# A nanobody against a bacterial TIGR02453 family protein

The target was a bacterial protein of the TIGR02453 family.

Target sequence: MTEDKAIFSRETFRFFRDLEKNNRKEWMHENRDRYEAHIVAPFRRLLEALTPAVKKLNPAFDTGGRTGQNFSRINRDIRFAKDKSPYRAQMYLTLSEAAPKKLEAGQLYVGVSPDAVTAGFRIYGERRKGPLAEITRPRAVANVSWLDAQARSLGRNYESYWHATEKGEWVKHEGWPVDGKDWERLQAWIVRRKMKPAEAAKPQFVKEVETTFNDLMPLWRMTSGKDWNP

Starting nanobody: EVQLLESGGGLVQPGGSLRLSCAASGFTSSKSPMSWVRQAPGKGPEWVSGISGDDGTTYYADSVKGRFTISRDNSKNTLYLQMNSLRAEDTAVYYCAKVMYGEDLGDIITYRGQGTLVTVSS

Backbone model:
């Protein structure tokens, strides 16, 4: 495999923009070749290109390439969205340890949308059960100074946001959690960098993602690693 | 504080029926997306059914479509799952879940109850 070939192209982002304007089953059927060529195939190439570095970071990360595991589905789950159109104009590659732990542990990810590419770390979970509740939040509360140091080290190239349920409502907070009280109530946390579509079309993109994953791996280990120590 | 309490599980023969209940408190369930999720022994969680918080539209996994019906009683803040034509593969612990959507997160479970066991066996 060579790092000389671009993973994504202008056609990737044009497809998503056109999908947004024409979000119907008939249009997707007529444009299935574009979807396969400019979304599906590039995401599979991306996983292949990242696999050596990802396995070096954690040999237990699942790189099997299955939809619903490493790749998100294009079909919108209209159960929870106000937008009832059948498709998402976005796609994600995610890396985590194999199921059944996928929804209970942190993930490294790459997301592609019409106007941006993101590479990042995310973790989410139930308020009272599972690794977030039983491992992640207690560790975070006990190690706020370490987390503050990570925020400073990652710097302005990385943005963060988190969520909590407040008075029964799902509330988004920009930035890092500030103190132990914030960390104690956290239910979802994202740290990512944002790249322009043009950057994702360059040969260097894979290396940029690898650098991002290396930078964020300490957060994965803190939140999700079995034997983590500061 | 958000709480969810499932009930109505038990042992039933193939082809039988059960109705599961989920009492919700600490939020208005009729304004919140809710779902049923099940977990068979040794397997990961499987989404079963959901109900929208905005218009009450219902959704079903292909494996249960036509056999299961999700509903709610807003006066009791209670969610239901009517399960008909039960099969051995429906055996699982069933959880009522409060679910949220996040741009970078997809669909996530924010709360669930303790679960109620459904066993389908001859």
């Amino acid at each position: 495999m060579t790092e000389d070939k671009a993973i994504f192209s202008r056609e990737t982002f044009r497809f998503f923009r056109d999908l947004e304007k024409n979000n119907r089953k008939e249009w997707m059927h007529e444009n299935r070749d574009r979807y396969e060529a400019h979304i599906v195939a590039p995401f599979r190439r991306l996983l292949e290109a990242l696999t050596p570095a990802v396995k070096k970071l954690n040999p237990a990360f699942d790189t099997g390439g299955r939809t619903g595991q490493n790749f998100s589905r294009i079909n919108r789950d209209i159960r929870f969205a106000k937008d009832k159109s059948p498709y998402r104009a976005q796609m994600y590659l995610t890396l985590s340890e194999a199921a059944p732990k996928k929804l209970e542990a942190g993930q490294l990810y790459v997301g592609v949308s019409p106007d941006a590419v993101t590479a990042g770390f995310r973790i989410y979970g139930e308020r009272r059960k599972g690794p977030l509740a039983e491992i992640t939040r207690p560790r975070a509360v006990a190690n706020v100074s370490w987390l503050d140091a990570q925020a400073r080290s990652l710097g302005r190239n990385y943005e963060s946001y988190w969520h909590a349920t407040e008075k029964g409502e799902w509330v988004k907070h920009e930035g890092w959690p500030v103190d132990g009280k914030d960390w104690e109530r956290l239910q979802a946390w994202i740290v990512r960098r944002k790249m322009k579509p043009a950057e994702a079309a360059k040969p260097q993109f894979v290396k940029e993602v690898e650098t991002t994953f290396n930078d964020l791996m300490p957060l994965w280990r803190m939140t999700s690693g079995k034997d983590w120590n500061p | 504080e958000v709480q969810l309490l499932e009930s109505g599980g038990g042992l039933v023969q193939p082809g039988g029926s059960l109705r599961l209940s989920c009492a919700a408190s600490g939020f208005t369930s009729s304004k919140s997306p809710m779902s049923w999720v099940r977990q068979a022994p040794g397997k990961g969680p499987e989404w079963v059914s959901g109900i929208s918080g905005d218009d009450g539209t219902t959704y079903y996994a292909d494996s249960v479509k036509g056999r299961f019906t999700i509903s709610r009683d807003n006066s009791k803040n209670t969610l239901y799952l009517q399960m008909n034509s039960l099969r051995a593969e429906d055996t699982a612990v069933y959880y009522c879940a409060k679910v949220m959507y996040g741009e970078d997160l997809g669909d996530i479970i924010t709360y669930r109850g303790q679960g109620t066991l459904v066993t389908v066996s001859s």

All structures and binding outcomes here were predicted from modeled complexes, not measured. Numbering runs sequentially along each chain, without an antibody scheme.

The target's site combined strands bearing aromatic residues (Y124, Y161, W170) with loops rich in arginine and lysine, one also carrying F80. The starting nanobody, the first lead, met it mostly through CDR3.

## 1. M100E and I109R

Together, M100E and I109R probably impaired binding severely. In the current lead's CDR3, M100 had rested against target W170 and I109 against target E126. Both hydrophobic side chains became charged, but the variant could not be placed reliably, so contacts could not explain the loss.

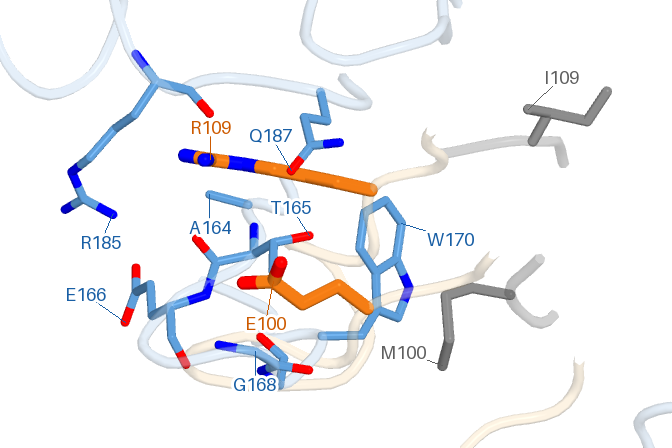
M100E and I109R overlaid on the earlier pose near target E169, W170 and Q187, with old side chains gray, new ones orange and target residues blue. Throughout, dashed lines are the polar contacts of just the one model drawn; the text goes by what most predictions agree on, which may be fewer bonds.

## 2. Y59R and L105K

Y59R with L105K greatly weakened predicted affinity. Y59 in CDR2 had touched target R79 and hydrogen-bonded to K84, while L105 in CDR3 had lain against target R122 and Y124. No dependable pose emerged, though repulsion between the new positive charges and these basic neighbors was a plausible cause.

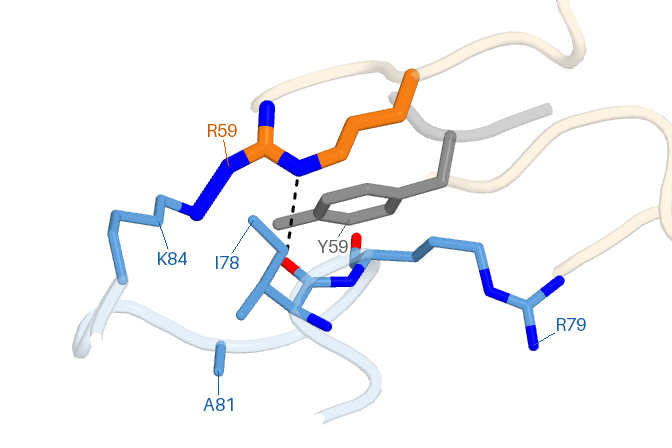
Y59R beside target R79 and K84.

## 3. D54P and V99H

With D54P and V99H, the nanobody was predicted to bind about as well as the current lead, which was kept. D54 in CDR2 had only grazed target K82 and K84, so there was perhaps little to lose. In CDR3, histidine met target F80 as valine had, and the shifted pose exchanged some polar contacts for others.

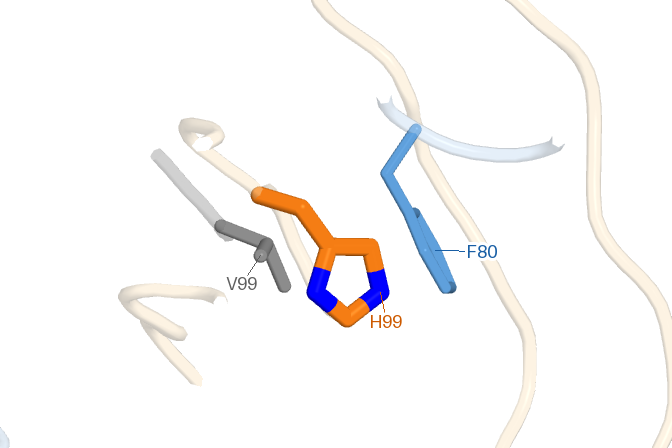
V99H beside target F80.

## 4. Y101W and I109L

Y101W and I109L brought a possible affinity loss in the model. Position 101 made only glancing contact with either ring. Leucine at 109 merely brushed target G125 and E126, whereas isoleucine had packed against E126. Altered branching may have loosened the fit, but neither edit was tested alone.

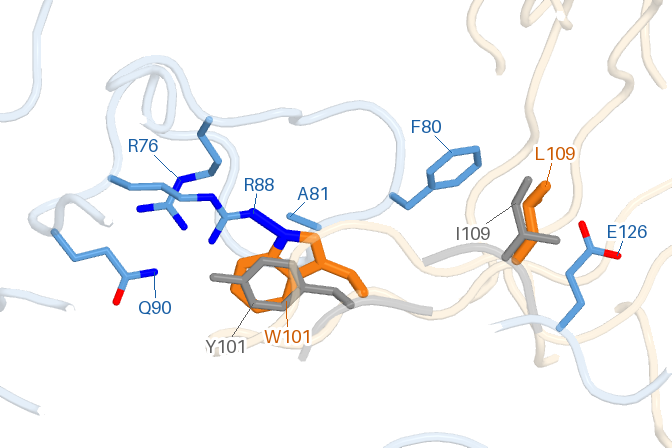
Y101W and I109L with target F80, R88 and E126.

## 5. M100L and G102I

The M100L and G102I edits seemed to help predicted binding, and this variant became the current lead. Leucine preserved the contact with target W170. Glycine 102 had lacked a steady partner, whereas isoleucine reached target Y161, H163 and W170. Covering these rings plausibly helped, although the pose also moved and binder K98 gained a salt bridge to target E169.

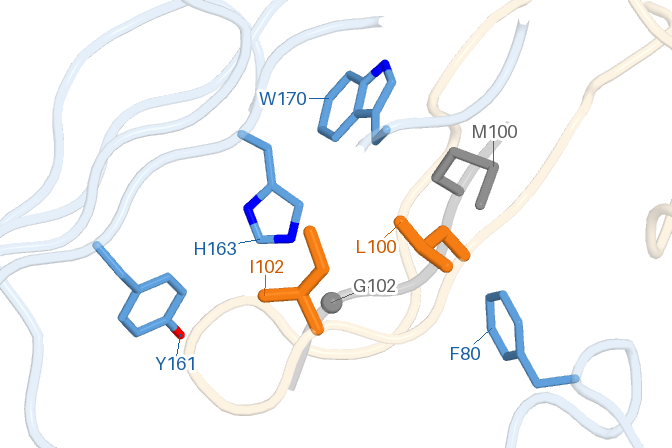
G102I and M100L with target Y161, H163 and W170.

## 6. Y101W and D104I

Y101W and D104I were predicted to impair binding severely. In the current lead, D104 had hydrogen-bonded to target Y109 and Y161 and formed a salt bridge with target R192, none of which isoleucine's side chain could do. Tryptophan stayed against target R88 but lost tyrosine's hydrogen bond to Q90. Removing these polar links was the likely cost.

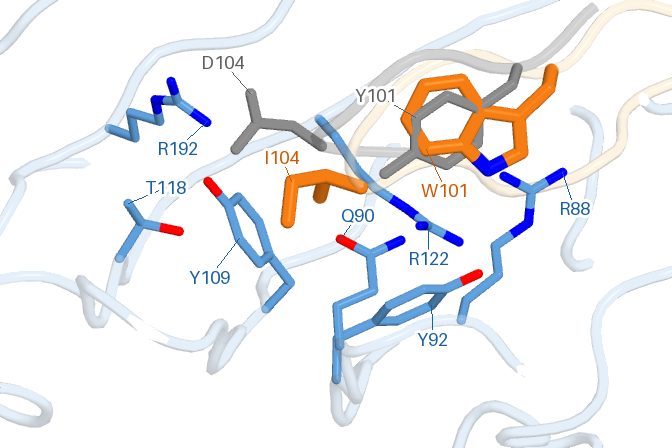
D104I and Y101W with target R88, Q90, Y109 and R192.

## 7. P33E and I102Y

P33E with I102Y sharply weakened computed affinity. Position 33 in CDR1 still touched target F80, but now set a charge against its nonpolar ring. Tyrosine 102 hydrogen-bonded to target H163 while giving up Y161 and W170. Either mismatch could have displaced the binder, whose Y101 lost its contacts with target R88 and Q90.

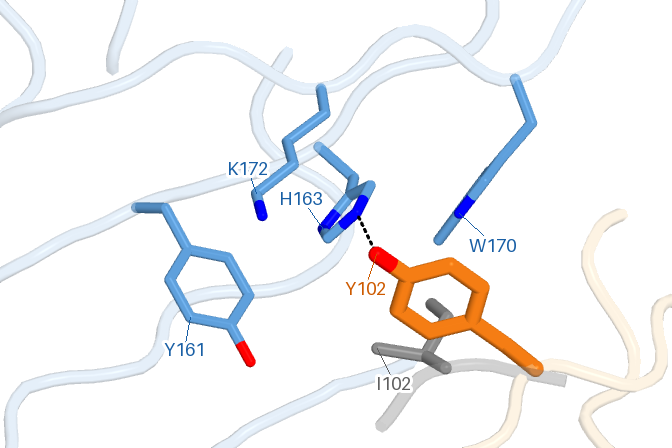
I102Y with target Y161, H163 and W170.

## 8. V99E and D107L

Carrying V99E and D107L, the nanobody was expected to bind far more loosely. D107 had hydrogen-bonded to the backbone of target D77 and paired with target R88; in the shifted pose, leucine lay against target Y124 instead. Glutamate 99 remained against target F80, where shielding its charge from water may have been costly.

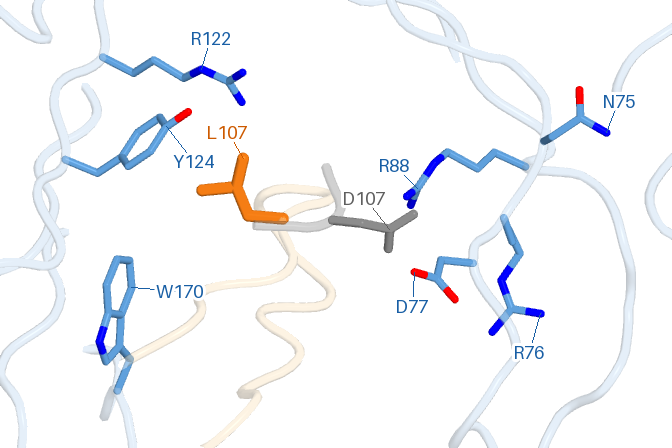
D107L with target D77, R88 and Y124.

## 9. L100M and T110L

For L100M and T110L, the prediction pointed to an affinity loss. Both positions still touched target W170, so their own contacts explained little. Elsewhere, binder I108 lost W170 and binder K98 lost its salt bridge to target E169, perhaps because the new side chains crowded that region.

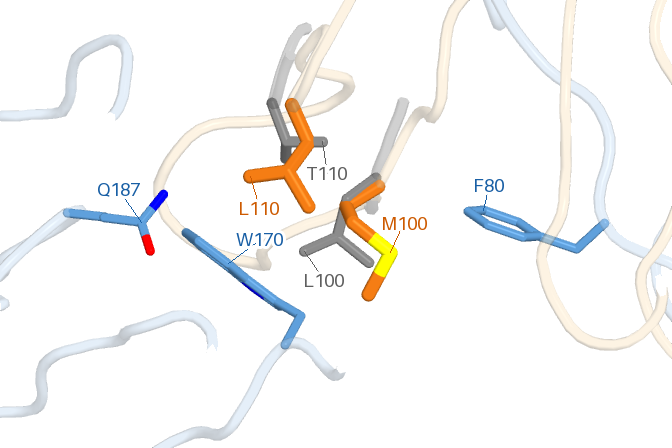
L100M and T110L with target W170 and Q187.

## 10. I102Q and I108L

The I102Q and I108L edits seemed to hurt modeled binding badly. Glutamine only skimmed target H163 and I190, abandoning isoleucine's three ring partners. Position 108 left target Y124 and W170 for F80 as the pose moved. Thinner coverage of the aromatic strands probably contributed.

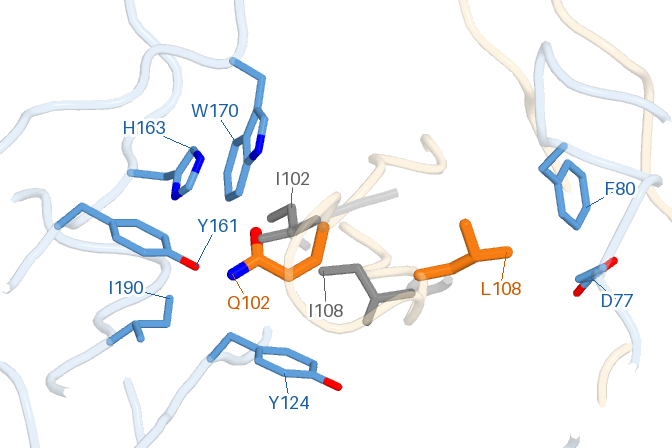
I102Q and I108L with target F80, Y124, H163 and W170.

## 11. V99H and G106N

V99H and G106N probably impaired binding. Histidine again met target F80. Glycine 106 had hardly reached target Y92, while asparagine packed there and hydrogen-bonded to target R88 and the R73 backbone. The accompanying shift cost binder V2, Y59 and K98 contacts, possibly outweighing those additions.

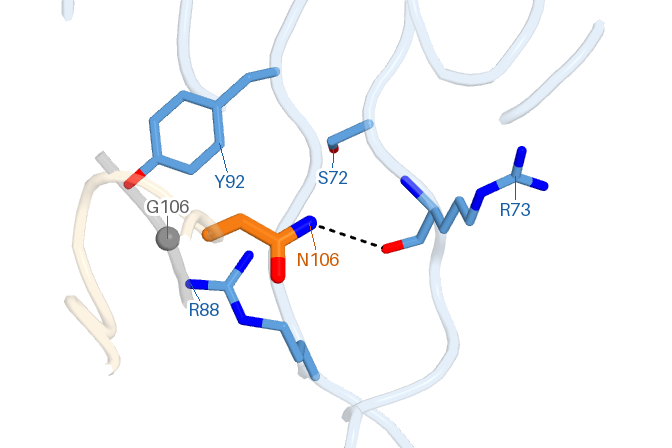
G106N with target R73, R88 and Y92.

## 12. G50D and D104F

G50D with D104F weakened predicted affinity. Aspartate 50 in CDR2 gained a hydrogen bond to the target R79 backbone and contact with F80. Phenylalanine 104 spread across target Q90, Y92, Y109, G111 and V112 but surrendered aspartate's side-chain hydrogen bonds and salt bridge. The new packing may have been a poor substitute.

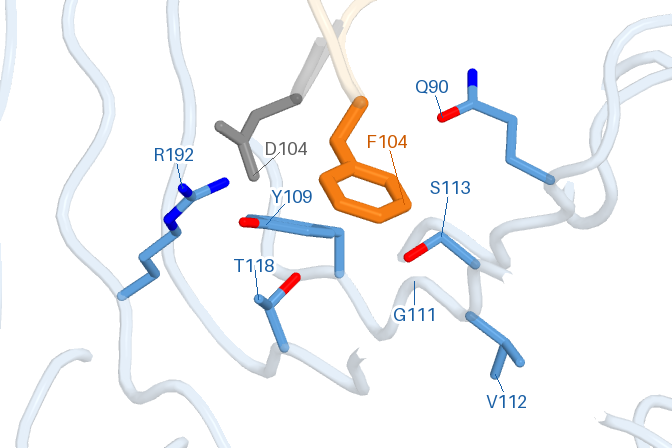
D104F with target Q90, Y109 and R192.

## 13. K98I and L100G

With K98I and L100G, the nanobody was modeled as binding more loosely. K98, at the base of CDR3, had engaged target E169 and the G168 backbone, and L100 had covered target W170. Neither replacement held a steady contact, which likely accounted for the decline.

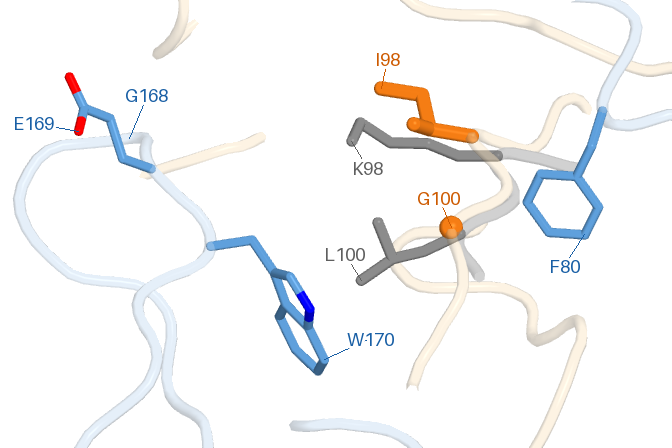
L100G and K98I with target G168, E169 and W170.

## 14. L100M and D107V

L100M and D107V brought a predicted affinity gain, making this variant the current lead. Methionine retained target W170. Valine kept the packing against target D77 and F80 without placing a negative charge beside D77. That relief may have outweighed losing aspartate's salt bridge to target R88 and its hydrogen bond. Leucine in variant 8 had also removed the charge, but had lost this packing and come with V99E. Here the pose shifted too, and binder E103 paired with target R76.

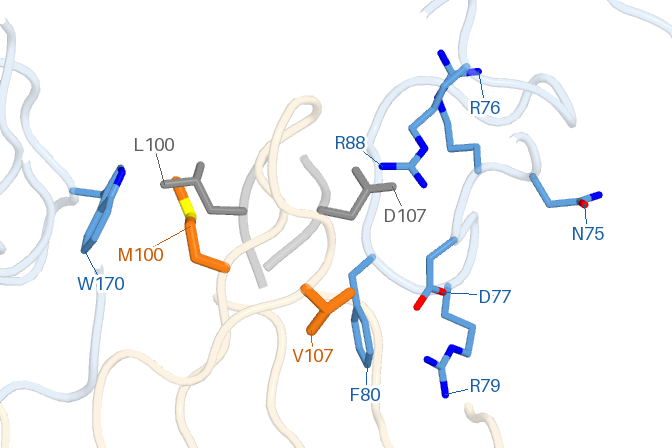
D107V and L100M with target D77, F80, R88 and W170.

## 15. M100E and I102T

The M100E and I102T edits seemed to help predicted binding, and both were kept. Glutamate still lay against target W170, presumably through its methylene groups. Isoleucine 102 had by now been packing only against W170, which threonine scarcely reached. The benefit may have been indirect: binder D104 gained hydrogen bonds to target R122 and Y161, and binder L105 reached target I190. This suggested that variant 1 had suffered from I109R or from its different background.

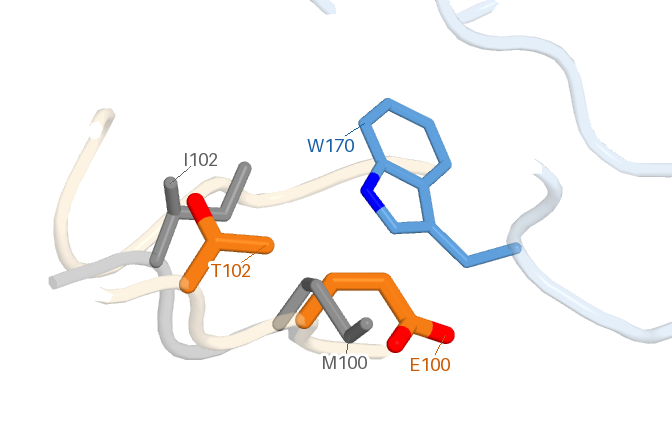
M100E and I102T beside target W170.

## The final design

Variant 15 was the best overall, with far better predicted binding than the start, from which it differed by M100E, G102T and D107V.

Final sequence: EVQLLESGGGLVQPGGSLRLSCAASGFTSSKSPMSWVRQAPGKGPEWVSGISGDDGTTYYADSVKGRFTISRDNSKNTLYLQMNSLRAEDTAVYYCAKVEYTEDLGVIITYRGQGTLVTVSS

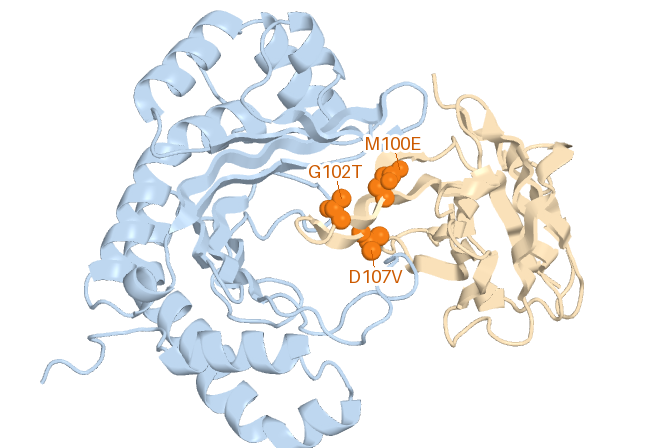
The final complex, with the target pale blue, the binder pale orange and side chains differing from the start as orange spheres.

## What this target wants

Because edits came in pairs, the preferences at single positions remained inferences. The predictions favored a CDR3 that covered the target's aromatic residues: binder V99, Y101 and V107, joined by P33, on target F80; binder L105 and I108 on target Y124; and binder positions 100, 108 and 110 on target W170.

In the binder, they favored aspartate at 104 for its polar bonds and compact, uncharged valine at 107. Position 100 accepted methionine, leucine or glutamate depending on context, each long enough to reach target W170, while 102 did best with beta-branched isoleucine or threonine.

The predictions disfavored variants that added positive charge at binder 59, 105 or 109, put acids against target F80 from binder 33, 50 or 99, made 104 hydrophobic, or stripped the contacts from 98 and 100. Extra contacts at an edited position did not by themselves ensure better predicted binding.